User: The target is a bacterial globin-sensor domain-containing protein.

Target sequence: MSRLSVRDLQVYLKQRTHEELAKDIVTLFRRFDAVKDYYQLQLDETSVKAITDRYKAVIRQEFFPERGFGKARLSVARRAITDCMKLVTSQHDIADLVLYYVEMGVEFTGAYGDIDEPFYNSMESMYERAAKFISQHNMQNQFAARCWKILRDTSGMGWGFHDRLSAIYDEYFEA

Starting minibinder: RRRRRRRGSRDRLRARIRRILREFERAGDPEFAREFLALMSQGLSERQLRRFRIALFRLLLERERRR

Model: Every structure and binding outcome here is a computer prediction, not a measurement.

User: What does F57W do to the binder?

Model: The modelled interaction gets much weaker. F57, on the binder's third helix, nestles against target F69, F108, Y112 and I115. With tryptophan there is no reliable bound arrangement, perhaps because the larger ring does not fit this hydrophobic patch.

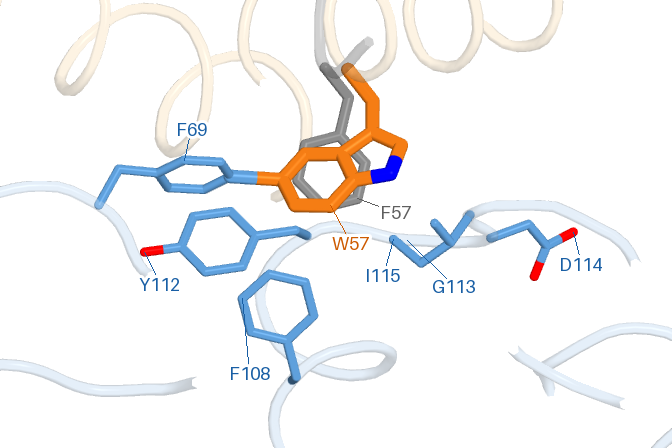
F57W by target F69, F108, Y112 and I115, with the old side chain gray, the new one orange and the target blue. Here and below, any dashes link polar atoms that lie close in one sampled model; the text counts only contacts that most of the models share.

User: What about R53L, on the same helix?

Model: It greatly weakens the modelled interaction. R53 hydrogen-bonds to the backbone of target Y112 and D114 and lies against G113 and D114. A leucine side chain cannot make those bonds, which may be why the mutant has no convincing placement.

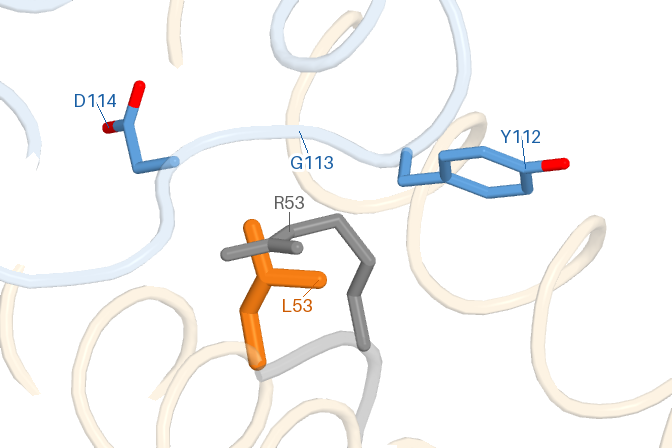
R53L beside target Y112, G113 and D114.

User: And E23K, in the first helix?

Model: Again the modelled interaction is far weaker. E23 rests on target F69, whereas the lysine mutant cannot be positioned with confidence. Reversing a charge in an arginine-rich helix could be unfavorable, but the contacts do not establish a cause.

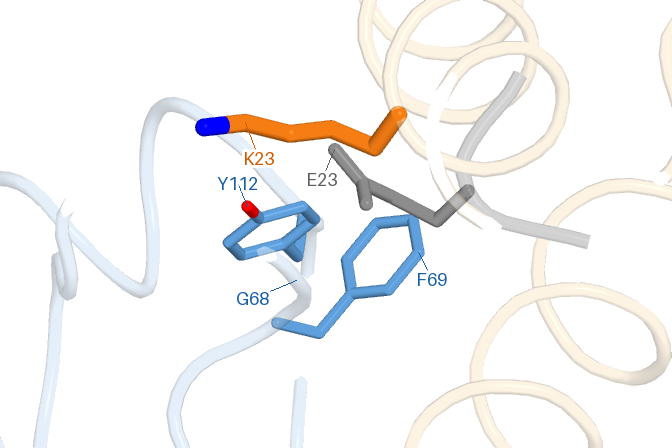
E23K near target G68, F69 and Y112.

User: How does R65Y fare?

Model: The modelled interaction weakens sharply, leaving no dependable complex. R65, late in the third helix, touches target K71 and hydrogen-bonds to the backbone of K71 and A72. A stiff tyrosine ring probably cannot reproduce the bonds of arginine's flexible, donor-rich side chain.

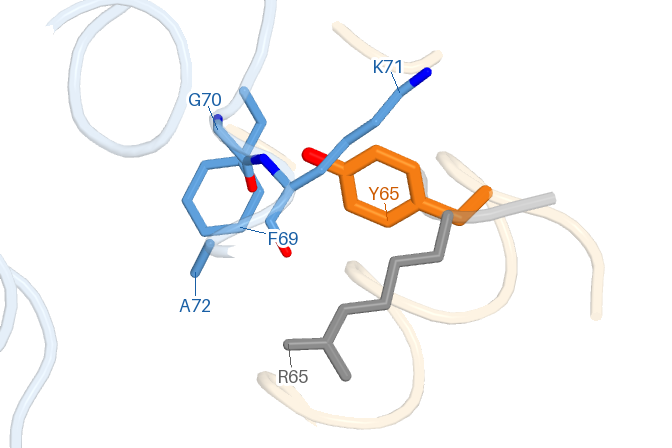
R65Y, laid onto the parent's pose, by target K71 and A72.

User: What happens with R16T/L61A?

Model: This mutant's modelled interaction is much weaker, and its position is uncertain. In the parent, first-helix R16 bonds to the backbone of target G110 and touches Y112 and G113, while third-helix L61 leans on F69. Both new side chains may be too short to reach, but their effects cannot be separated.

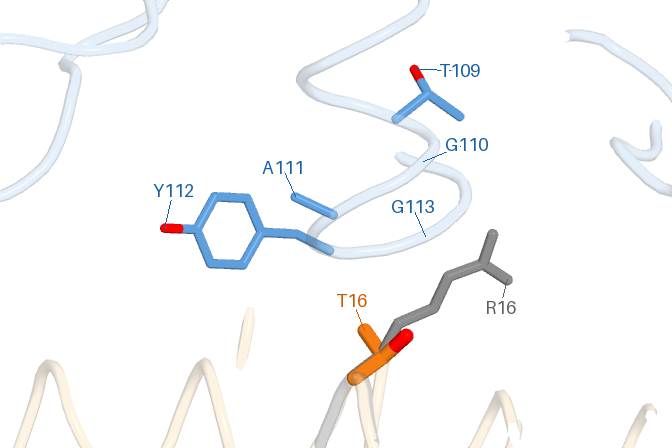
R16T, laid onto the parent's pose, near target G110, Y112 and G113.

User: What comes of S9K/E23H?

Model: The modelled interaction gets stronger, and this becomes the parent sequence. Position 9, in the first helix, has no lasting target contact as either residue. H23 keeps glutamate's contact with target F69 and adds packing and a hydrogen bond to Y112. A polar ring plausibly suits these aromatics better than glutamate or lysine, though S9K may also contribute.

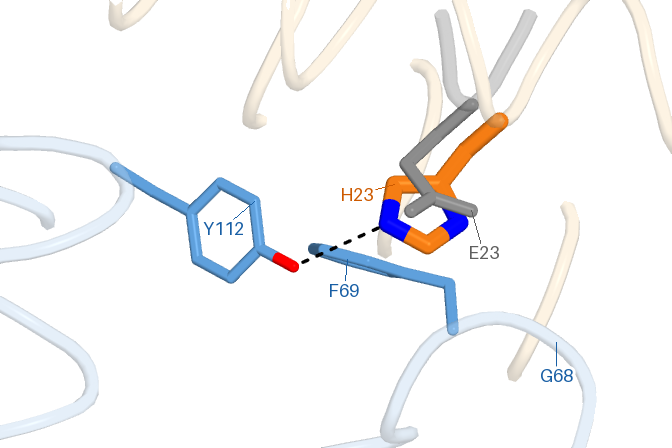
E23H beside target F69 and Y112.

User: How about E64M/R67H?

Model: The result is a weaker modelled interaction. Position 64, in the third helix, touches target F69 before and after, and the binder's terminal residue only grazes K71 either way. These contacts do not explain the loss or assign it to one replacement.

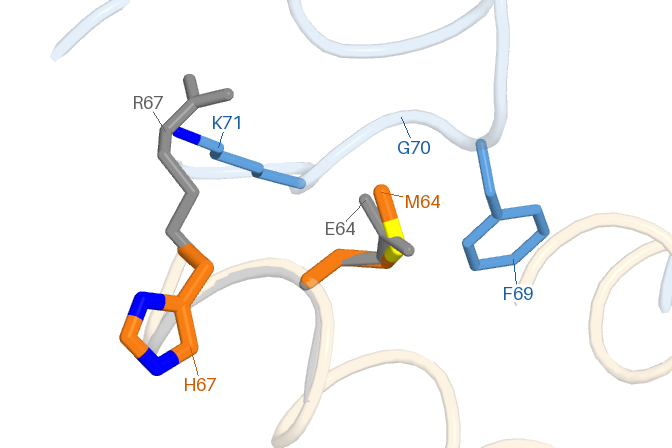
E64M/R67H near target F69, G70 and K71.

User: And F57W/R65M?

Model: The modelled interaction becomes far weaker, with no trustworthy pose. Tryptophan again replaces the ring against target F69, F108, Y112 and I115, and methionine cannot supply R65's bonds to the K71 and A72 backbone. F57W alone was very costly earlier, so it may account for this without R65M.

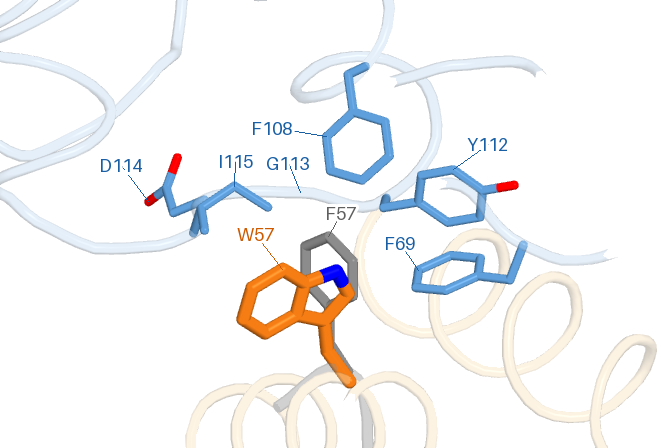
F57W by target F69, F108, Y112 and I115.

User: What does R16Q do?

Model: It strengthens the modelled interaction and joins S9K/E23H in the parent sequence. Like arginine, glutamine bonds to the backbone of target G110 and touches Y112 and G113. The unchanged contacts leave the gain unexplained, though a neutral amide might keep the bond while easing repulsion among the binder's arginines.

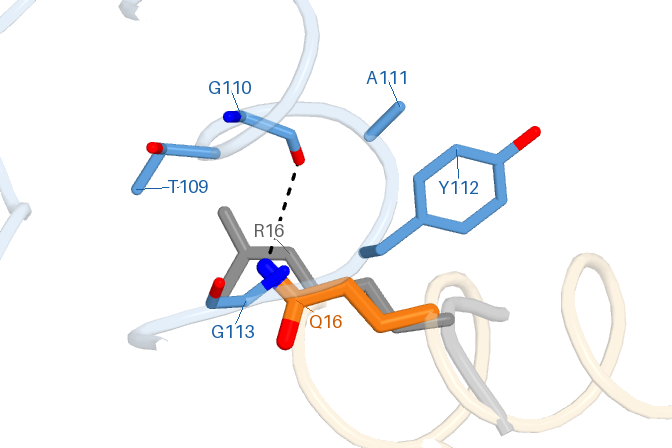
R16Q beside target G110, Y112 and G113.

User: What about L60F?

Model: The modelled interaction ends up much weaker. Both leucine and phenylalanine at this third-helix position lie against target F69, so no partner is lost. The bulkier ring may crowd a spot already shared with other binder side chains.

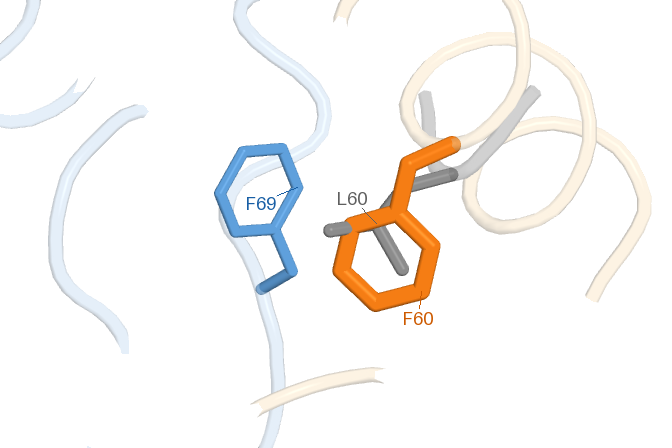
L60F against target F69.

User: And R12Y?

Model: The modelled interaction weakens. Neither residue at this first-helix position keeps hold of the target, so the contacts offer no explanation.

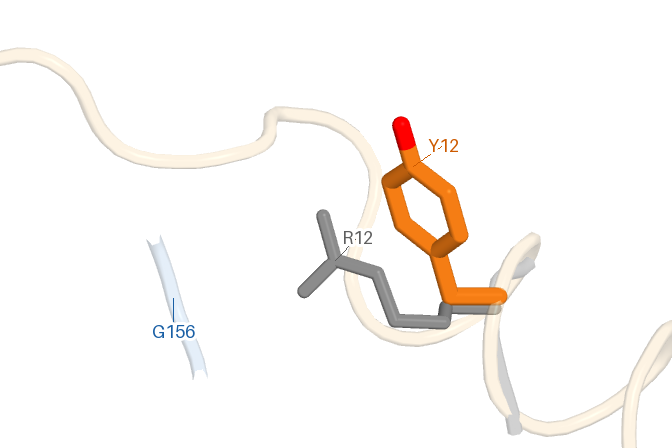
R12Y with target G156.

User: How does D29M/F57L turn out?

Model: It gives a stronger modelled interaction, and both replacements enter the parent sequence. Position 29, in a binder loop, makes no persistent target contact before or after. L57 retains target F69 and Y112 but gives up F108 and I115, while binder I54 now meets I115. A smaller side chain may let the helix settle differently, consistent with tryptophan's poor showing, but neither replacement is tested alone.

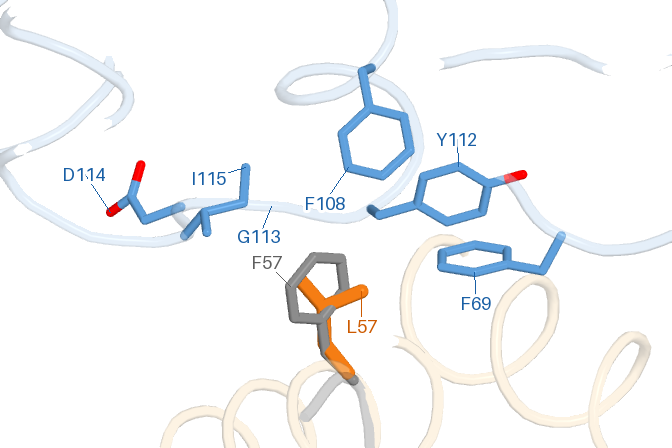
F57L by target F69, F108, Y112 and I115.

User: What is the effect of F32T/E64V?

Model: The modelled interaction is weaker. V64 keeps glutamate's contact with target F69 and also touches K71. Position 32, in the second helix, has no regular target contact as either residue. Losing its phenylalanine might disturb the binder's own packing, though this mutant alone cannot show that.

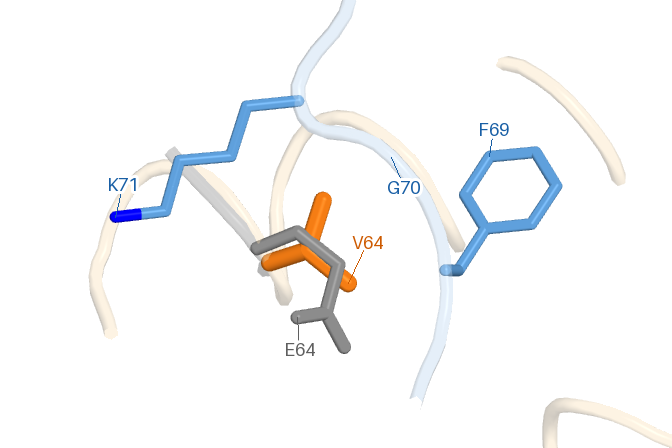
E64V near target F69 and K71.

User: And R26Q/E64V?

Model: The modelled interaction stays about the same, so the parent sequence is kept. V64 again touches target F69 and K71, and first-helix position 26 has no stable contact before or after. This points toward F32T as the previous mutant's problem, unless R26Q offsets a cost of valine.

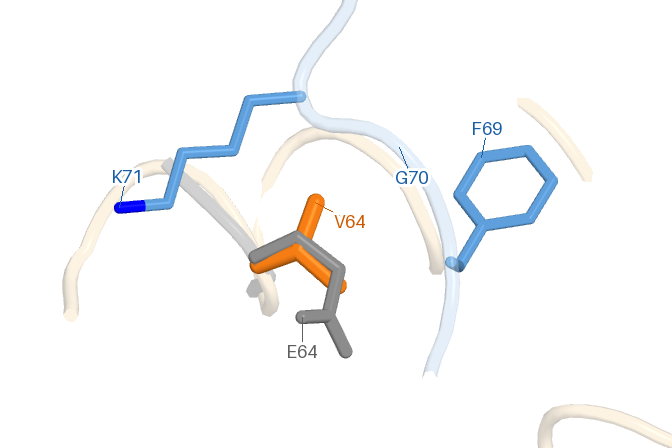
E64V beside target F69 and K71.

User: What about I54F/L57I?

Model: There is little change in the modelled interaction, and neither replacement is carried forward. I57 touches target F69 and Y112, as leucine does. On the same helix, F54 only brushes D114 and I115, where isoleucine sits against I115. The similar size of leucine and isoleucine may explain the tolerance at 57.

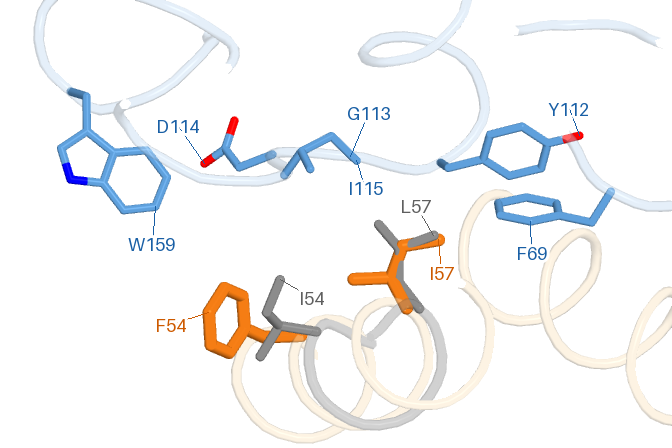
I54F/L57I near target F69, Y112, D114 and I115.

User: What does L59Q do?

Model: It makes the modelled interaction weaker. Neither residue at this third-helix position has a sustained target contact. A polar glutamine could loosen the binder's own hydrophobic packing, but that is an inference.

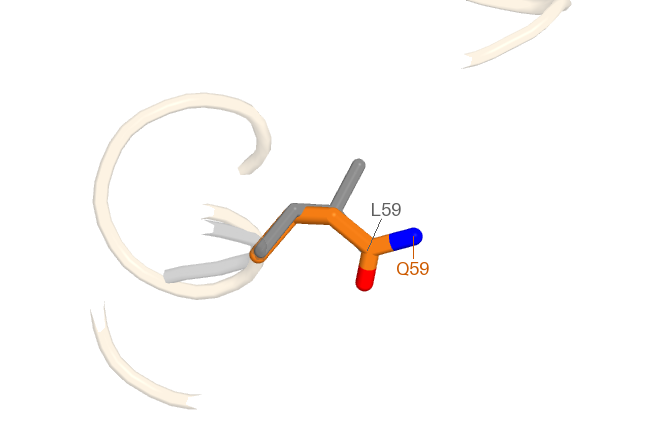
L59Q, with no target residue close enough to draw.

User: Which design is best overall?

Model: The parent sequence carrying S9K/R16Q/E23H/D29M/F57L. Its modelled interaction is much stronger than the starting design's, and its interface is predicted with confidence.

Final sequence: RRRRRRRGKRDRLRAQIRRILRHFERAGMPEFAREFLALMSQGLSERQLRRFRIALLRLLLERERRR

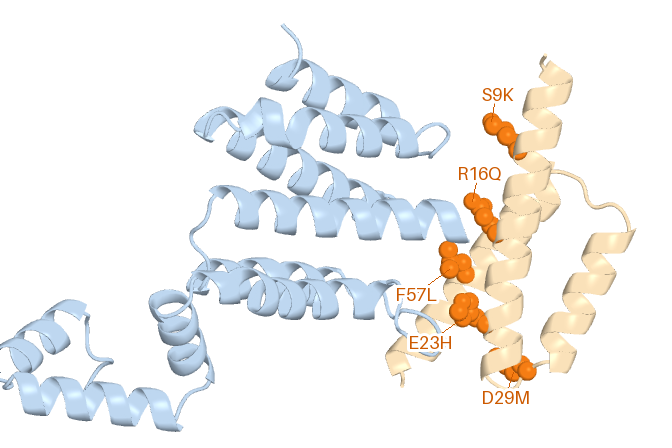
The final complex, with the target pale blue, the binder pale orange and side chains that differ from the start as orange spheres.

User: What does this target want from a binder?

Model: The predictions favor close packing around two target aromatics, F69 and Y112. Binder H23 and L57 touch both, with H23 also hydrogen-bonding to Y112. L60, L61 and E64 surround F69, I20 meets Y112, and I54 covers target I115. Medium-sized aliphatic residues suit 57 and 60, while 64 appears to tolerate valine.

They also favor side chains that hydrogen-bond to the target's backbone: Q16 to G110, R19 to A111, R53 to Y112 and D114, and R65 to K71 and A72. Position 16 does better with neutral glutamine than with arginine.

The predictions disfavor extra bulk as tryptophan at 57 or phenylalanine at 60, lysine at 23, and trading the arginines at 53 and 65 for hydrophobic or aromatic residues. Positions without target contacts need care too, since R12Y and L59Q each weaken the modelled interaction.